# Mutating an antibody Fv against an XRE-family helix-turn-helix domain

Target, a DNA-binding transcriptional regulator from Thermomonosporaceae: MAGNDSRSRPPRDFVIDGAWPHATLTDHHGAHVAQRLARRLAQAMAEQGLSANRLAHDSGVNRQTIANVLAGAVWPDLLTIAKLERALACHLWPAHQHTR

Starting Fv: VH: EVQLVESGAEVKKPGASVKVSCKASGYDFTIDDIHWVRQAPGQRLEWMGWIDPVIGITKYSQKFQDRVTITRDTSASTAYMELSSLRSEDTAIYYCARERVLGFDYLTGTWKPAIDYWGQGTLVTVSS VL: QSALTQPASVSGSPGQSITISCTGTSSDVGNLEDVSWFQQHPGKAPKLMLYDVSKRPSGVSSRFSGSKSGNTASLTISGLQAEDEADYYCSSTANRYAYVFGGGTKLTVL

Structure prediction before any mutation:
Amino acid sequence: MAGNDSRSRPPRDFVIDGAWPHATLTDHHGAHVAQRLARRLAQAMAEQGLSANRLAHDSGVNRQTIANVLAGAVWPDLLTIAKLERALACHLWPAHQHTR
Amino acid sequence: EVQLVESGAEVKKPGASVKVSCKASGYDFTIDDIHWVRQAPGQRLEWMGWIDPVIGITKYSQKFQDRVTITRDTSASTAYMELSSLRSEDTAIYYCARERVLGFDYLTGTWKPAIDYWGQGTLVTVSS
Amino acid sequence: QSALTQPASVSGSPGQSITISCTGTSSDVGNLEDVSWFQQHPGKAPKLMLYDVSKRPSGVSSRFSGSKSGNTASLTISGLQAEDEADYYCSSTANRYAYVFGGGTKLTVL
Repeated sequence: MAGNDSRSRPPRDFVIDGAWPHATLTDHHGAHVAQRLARRLAQAMAEQGLSANRLAHDSGVNRQTIANVLAGAVWPDLLTIAKLERALACHLWPAHQHTR
Repeated sequence: EVQLVESGAEVKKPGASVKVSCKASGYDFTIDDIHWVRQAPGQRLEWMGWIDPVIGITKYSQKFQDRVTITRDTSASTAYMELSSLRSEDTAIYYCARERVLGFDYLTGTWKPAIDYWGQGTLVTVSS
Repeated sequence: QSALTQPASVSGSPGQSITISCTGTSSDVGNLEDVSWFQQHPGKAPKLMLYDVSKRPSGVSSRFSGSKSGNTASLTISGLQAEDEADYYCSSTANRYAYVFGGGTKLTVL
């Protein structure tokens, strides 16, 4: 289950133009983070040749949760992100950027 | 009720291509992988490849990778397998099959996918 | 040679128990942890009987059981019935998330 942000308004509801996960979003930081995470997850899966079924096996994250994170249907919680990052051996959370 | 309905039987000449469809219903097509497996008359099952319908990733058997293409149309809940440069040895029944996560093993902490449902099969006959 | 080896045939009498083996013959199938077993009657699509070595999907009789020791998985059918006469295939994932079937075993019930 997603953490405190598992309300009825999932990340994809913040799209104002285009299509998830490459959409223009409202000014909502969490939704921007969720979209970047979904893109990084899809890219890591494609680069490693992993289906969501195989990633579920390797990570212990439920297959439906993986599909929902990719689709922007849920707010992923920290445990979900940690399990996926460990299984993929890569970072999914966008790097913090200091001001420029 | 889960169904995987394949397209009808085909007769092809050597050198042609065939494209078999597999229409899914009764479940969310986007959450399970689709495998393609063939069986020549009197022969063993032979895995050809799979596709993840969400992001379109495929894996092909080394034997078929130069001739097989697996695709999907998520809006139609349909997977496709195309085999090119057909030979008489490609005469077989071609099955699509769903691989689903069926359970969680608390001893290992892992989710367990398996092929749990098969289409009815499509006979492809390759003859002169 | 297949990466999963099965005997070509086995036979038994009604009421007996029989065991069908599935042995990994290459490093490509070092993941025998996820062995599945399929039953196929003539002219029919295969049916999943066991997955993850020993787990039964809903609707499969408890007469079907599975185990693994080393590189060999086993399907055991107890209380053998005429309807069990079929071809049986094991399967496993292989390296780089490929998939493989064994050569199949014809079970004859005498």

The site ran from target M45 to L70, across short helices and the loops at G49–S51 and G60–N62. Heavy-chain D33 and D52 hydrogen-bonded to S51 and the A52 backbone, respectively, while W111 lay over A56 and G60–N62. Target R63 bonded to the CDR-H1 backbone, and R54 paired with heavy-chain E99.

All structures and effects here were computed, and none was confirmed by experiment. Each variant was compared with the reference, the best design up to that point. Numbering is sequential along each chain.

## 1. Light-chain Y99L

Y99L, in CDR-L3, was predicted to destabilize the complex and was dropped. The tyrosine had only grazed target R54, and the leucine variant could not be placed reliably, so the contacts offered little explanation.

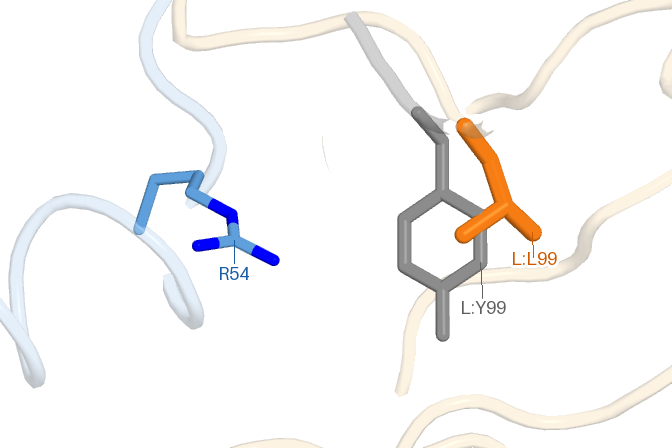
Light-chain Y99L near target R54, with the old side chain gray, the new one orange and the target blue. Each close-up shows one of several predicted models, with close polar atoms joined by dashes; the description keeps to bonds found in a majority of the models.

## 2. Heavy-chain T110V

The model predicted a less stable complex with T110V, and the reference stood. This CDR-H3 threonine had lightly touched target H57, and the variant's binding mode was uncertain. Valine has nearly the same shape but no hydroxyl, suggesting that polarity mattered here.

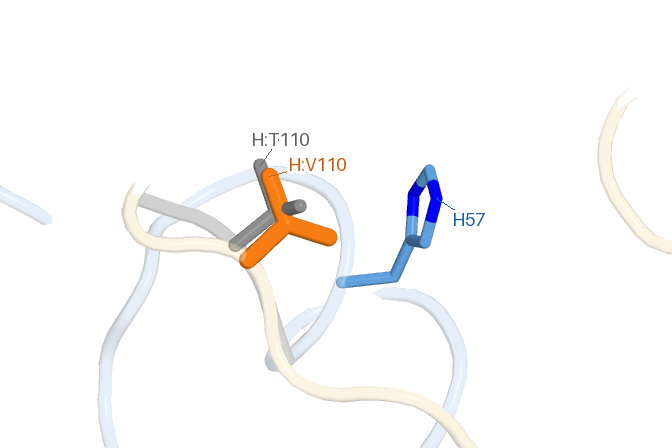
Heavy-chain T110V beside target H57.

## 3. Heavy-chain D32Q/D52L/W111N with light-chain Y97W

Together, these mutations were predicted to destabilize the complex and were discarded. D32 had been peripheral, but D52 had engaged target S51 and A52, W111 had covered the G60–N62 loop, and Y97 had hydrogen-bonded to D58. No dependable pose emerged, and no single mutation could be blamed.

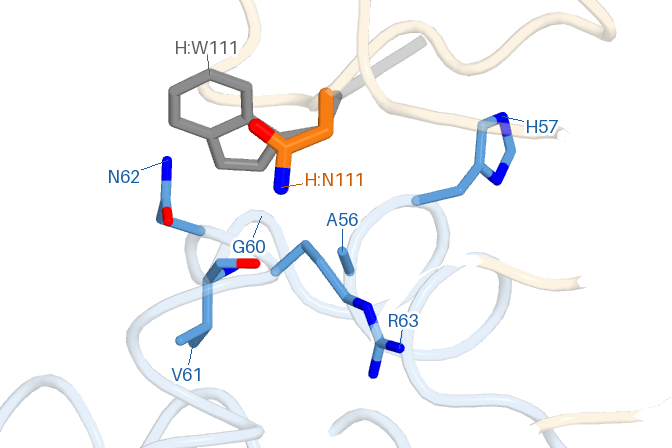
Heavy-chain W111N, overlaid on the reference pose, with target A56, H57 and G60–R63.

## 4. Heavy-chain V54L

V54L was predicted to stabilize the complex and became the reference. In CDR-H2, valine had barely reached target R63 and L70, whereas leucine packed against A67 and L70. The extra carbon probably bridged a gap to this nonpolar helical surface. Light-chain D34 also gained a salt bridge to target R54.

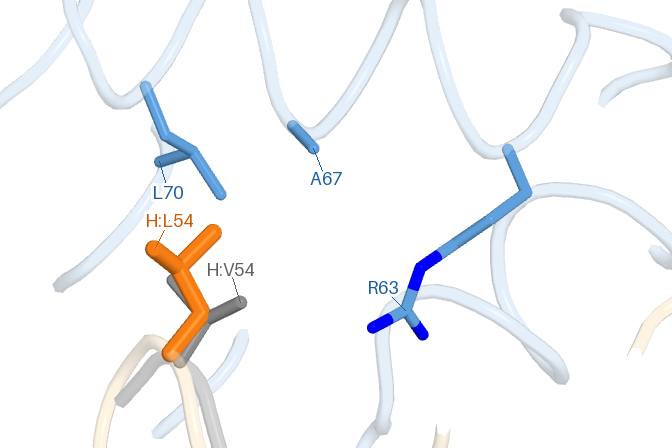
Heavy-chain V54L with target R63, A67 and L70.

## 5. Heavy-chain T110S

Predicted stability rose with T110S, which was carried forward. Threonine had rested against target H57 in the current reference; serine instead hydrogen-bonded to its backbone. Removing the methyl may have freed the hydroxyl to reach this partner, an option valine had lacked. Heavy-chain I57 also traded contact with target L50 for M45.

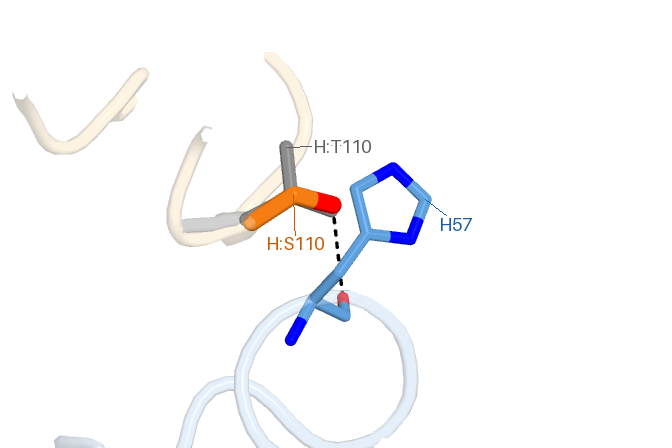
Heavy-chain T110S next to target H57.

## 6. Heavy-chain L54E with light-chain Y99S

This pair lowered the predicted stability of the complex and was not kept. E54 formed a salt bridge with target R63, and S99 hydrogen-bonded to R54 where tyrosine had made no steady contact. However, leucine's packing on A67 disappeared, along with heavy-chain I55's contact with M45 and T30's backbone bond to R63. The new polar contacts apparently did not repay these losses, though the two mutations were not separated.

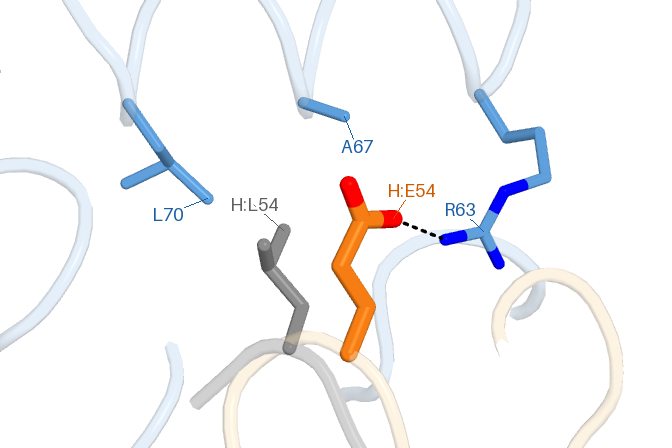
Heavy-chain L54E with target R63, A67 and L70.

## 7. Heavy-chain T30D/D52S/L54M/P113Q

A large destabilization was predicted for this variant, leaving the reference unchanged. T30 had bonded to target R63 through its backbone, and D52 had held S51, A52 and, by now, R63. L54 had packed on A67, and P113 on N53 and H57. With all of these altered and no trustworthy pose, the cause remained unresolved.

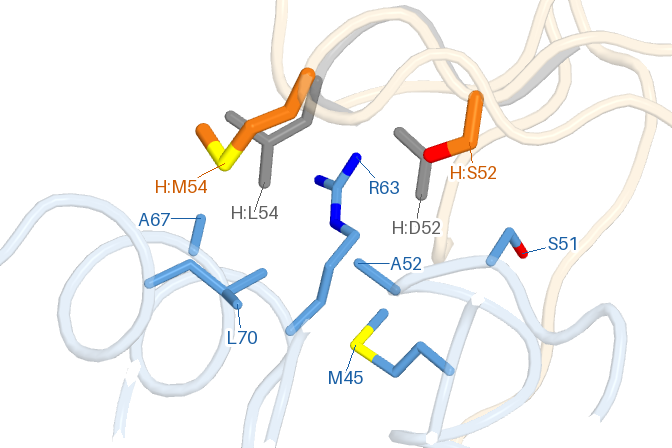
Heavy-chain D52S and L54M with target M45, S51, A52, R63, A67 and L70.

## 8. Heavy-chain I31G with light-chain T93V

The two mutations were predicted to stabilize the complex, and both entered the reference. G31 kept isoleucine's backbone hydrogen bond to target R63. V93 packed against R54, which threonine had only brushed, plausibly because valine suits the nonpolar stem of arginine. Heavy-chain E99 gained a hydrogen bond to N53, while light-chain Y97 lost its packing on L50 and R54. This variant alone could not apportion the credit.

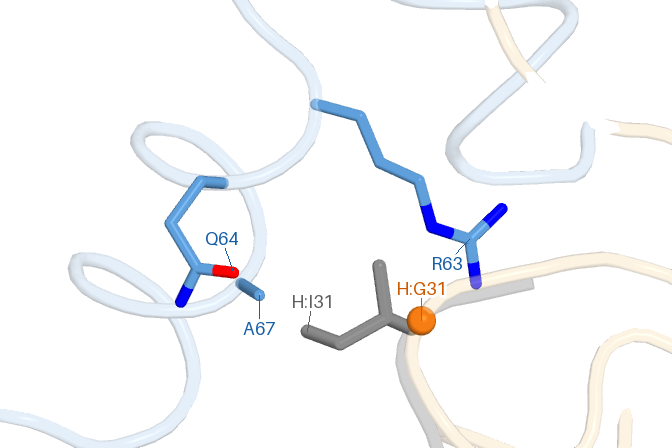
Heavy-chain I31G near target R63, Q64 and A67.

## 9. Heavy-chain T108S

T108S left predicted stability essentially unchanged and was not adopted. Neither residue made steady contact with the target from this CDR-H3 position.

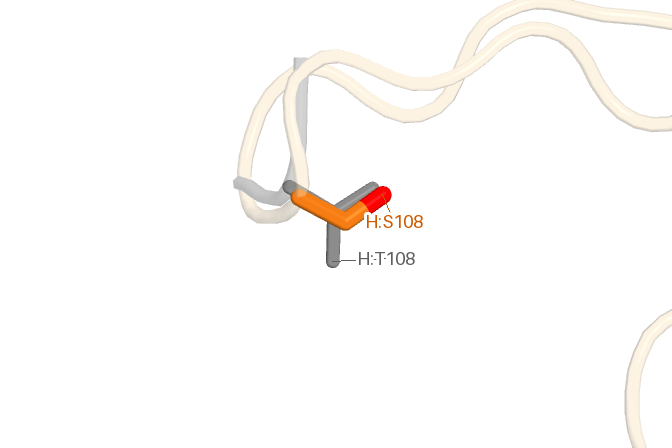
Heavy-chain T108S, with no target residue close enough to draw.

## 10. Heavy-chain G31I

Restoring isoleucine was predicted to destabilize the complex, so glycine stayed. Both residues made the same backbone bond to target R63, and the contacts therefore did not explain the difference. Glycine may let CDR-H1 settle more easily against the target. The reversal showed that G31 contributed in its own right.

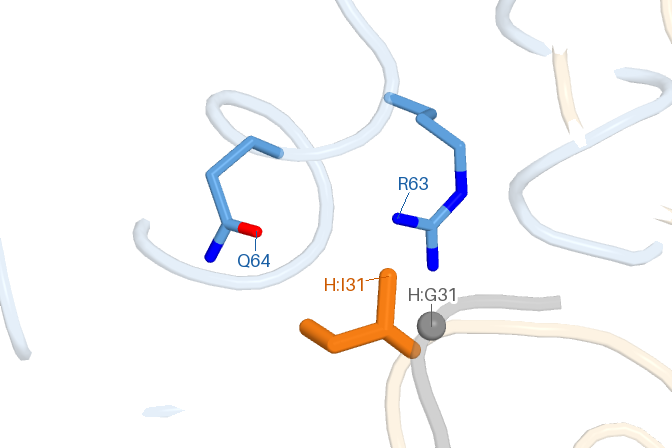
Heavy-chain G31I near target R63 and Q64.

## 11. Light-chain N31D

No appreciable effect was predicted for N31D, and the reference was retained. This CDR-L1 position had no steady target contact before or after, so the added charge apparently found no partner.

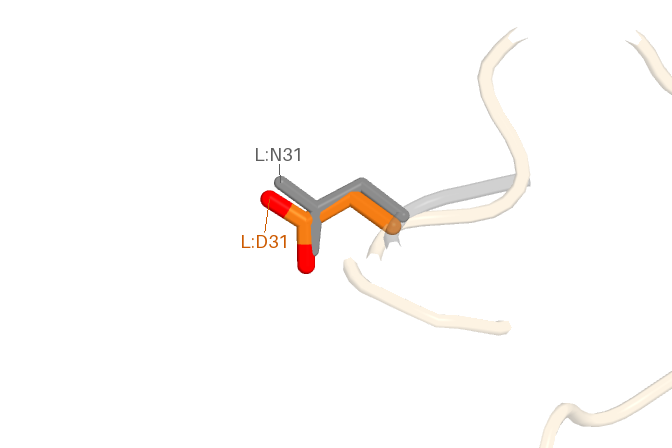
Light-chain N31D, with no target residue within drawing range.

## 12. Heavy-chain F104Y

F104Y was about neutral in the prediction and was set aside. Either ring just skimmed target G60 from CDR-H3, and the added hydroxyl made no new bond.

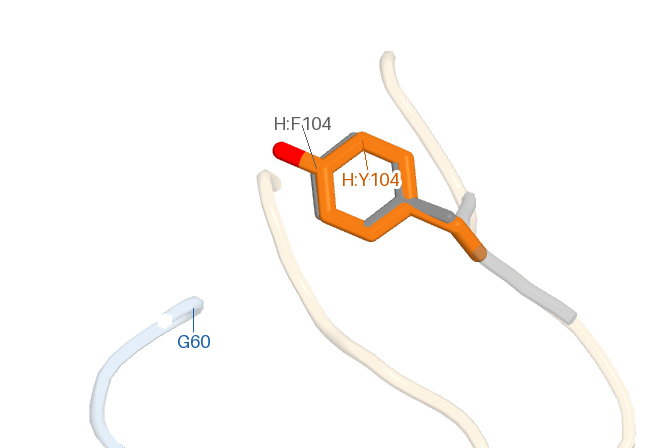
Heavy-chain F104Y near target G60.

## 13. Heavy-chain I57V/V101L/F104Y/G109E

This combination was predicted to stabilize the complex and replaced the reference. V57 packed on target A46 and G49, where isoleucine had met M45 and A46. L101 packed against N53, A56 and R63, a surface valine had scarcely reached. Y104 now settled on G60, while E109, like the glycine before it, stayed marginal. Leucine's longer reach was a plausible contributor, but only F104Y had been tried alone, and it had been neutral.

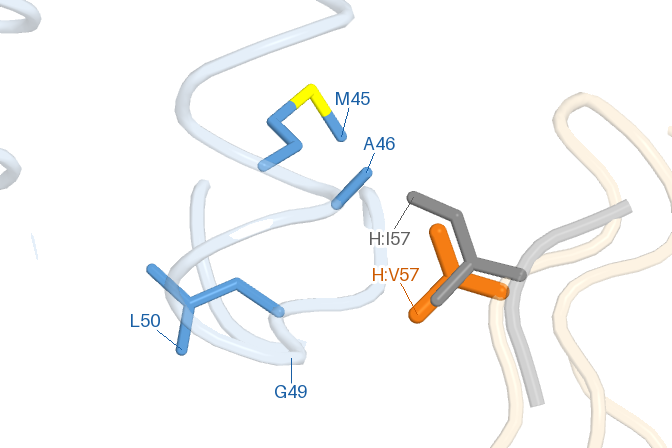
Heavy-chain I57V with target M45, A46, G49 and L50.

## 14. Heavy-chain D32W

D32W was predicted to destabilize the complex sharply and was rejected. Tryptophan packed on target R63, which aspartate had hardly touched. However, heavy-chain L101 lost A56 and R63, and E99 lost a hydrogen bond to N53. The bulky ring probably crowded CDR-H3 out of place, and removing a negative charge near R63 may have added to the cost.

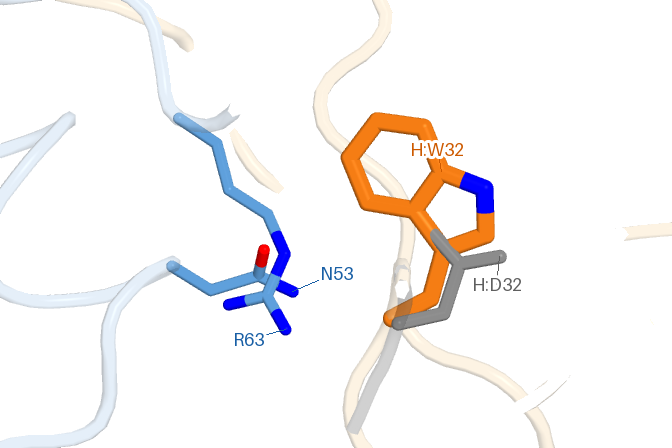
Heavy-chain D32W with target N53 and R63.

## 15. Heavy-chain D52S

Predicted stability fell steeply with D52S alone, so aspartate remained. Serine still touched target S51 but lost the hydrogen bond to the A52 backbone and the salt bridge to R63. Heavy-chain E99 and S110 also lost hydrogen bonds, to N53 and H57 respectively. The carboxylate appeared to anchor the wider interface, which may partly explain variants 3 and 7.

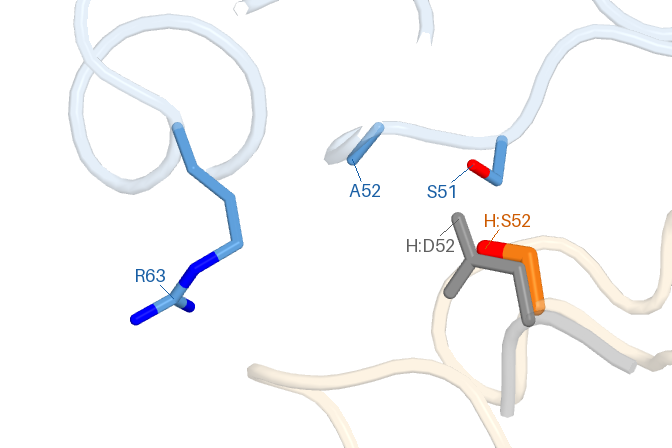
Heavy-chain D52S with target S51, A52 and R63.

## 16. Heavy-chain S110D

S110D was predicted to destabilize the complex, and serine was kept. Aspartate touched target H57 without bonding to its backbone. Heavy-chain W111 lost contact with V61, and light-chain R96 lost a backbone bond to R54. Serine probably donated its hydrogen bond to a carbonyl, which a charged aspartate cannot do.

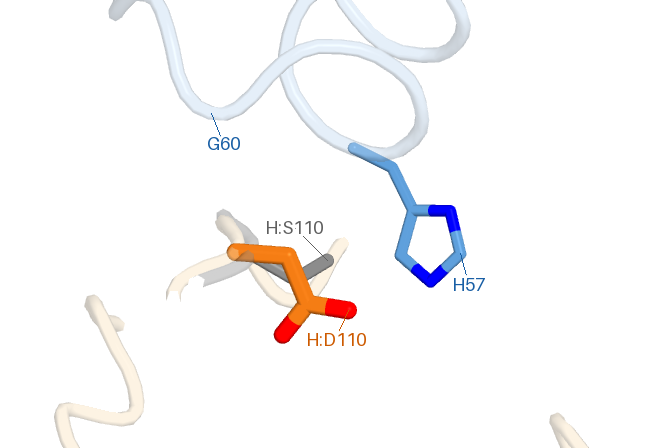
Heavy-chain S110D near target H57 and G60.

## The final design

Variant 13 was the best overall, with a confidently modelled interface and a predicted stability far above that of the starting complex. It carried heavy-chain I31G/V54L/I57V/V101L/F104Y/G109E/T110S and light-chain T93V.

Final Fv: VH: EVQLVESGAEVKKPGASVKVSCKASGYDFTGDDIHWVRQAPGQRLEWMGWIDPLIGVTKYSQKFQDRVTITRDTSASTAYMELSSLRSEDTAIYYCARERLLGYDYLTESWKPAIDYWGQGTLVTVSS VL: QSALTQPASVSGSPGQSITISCTGTSSDVGNLEDVSWFQQHPGKAPKLMLYDVSKRPSGVSSRFSGSKSGNTASLTISGLQAEDEADYYCSSVANRYAYVFGGGTKLTVL

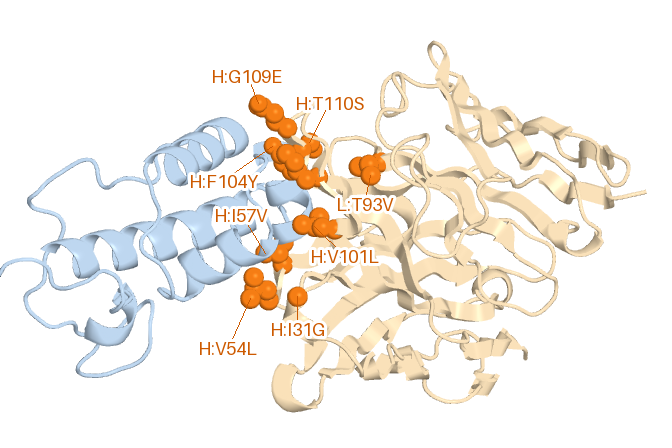
The final complex, with the target pale blue, the binder pale orange and side chains that differ from the start as orange spheres.

## What this target wants from a binder

The predictions favored a polar anchor around target S51, A52 and R63. Heavy-chain D52 had the clearest support, with D33 alongside it and the backbone of T30 and G31 also bonding to R63. At heavy-chain 31, glycine was preferred to isoleucine. At heavy-chain 110, a small hydroxyl side chain suited the target's H57 backbone, with serine outperforming threonine, valine and aspartate.

Around these polar contacts, the models favored nonpolar side chains long enough to reach the target helices, most clearly heavy-chain L54 against A67. Heavy-chain L101 on N53, A56 and R63, heavy-chain V57 on A46 and G49, and light-chain V93 on R54 fitted well but were introduced only in combinations. Heavy-chain W111 covered the G60–N62 loop, and light-chain R96 paired with D58 in the final model, though neither was tested alone.

The predictions argued against tryptophan at heavy-chain 32, loss of the heavy-chain D52 carboxylate, and leucine at light-chain 99. Conservative changes away from the interface made little difference, and a new contact was no assurance of improvement when established ones were lost with it.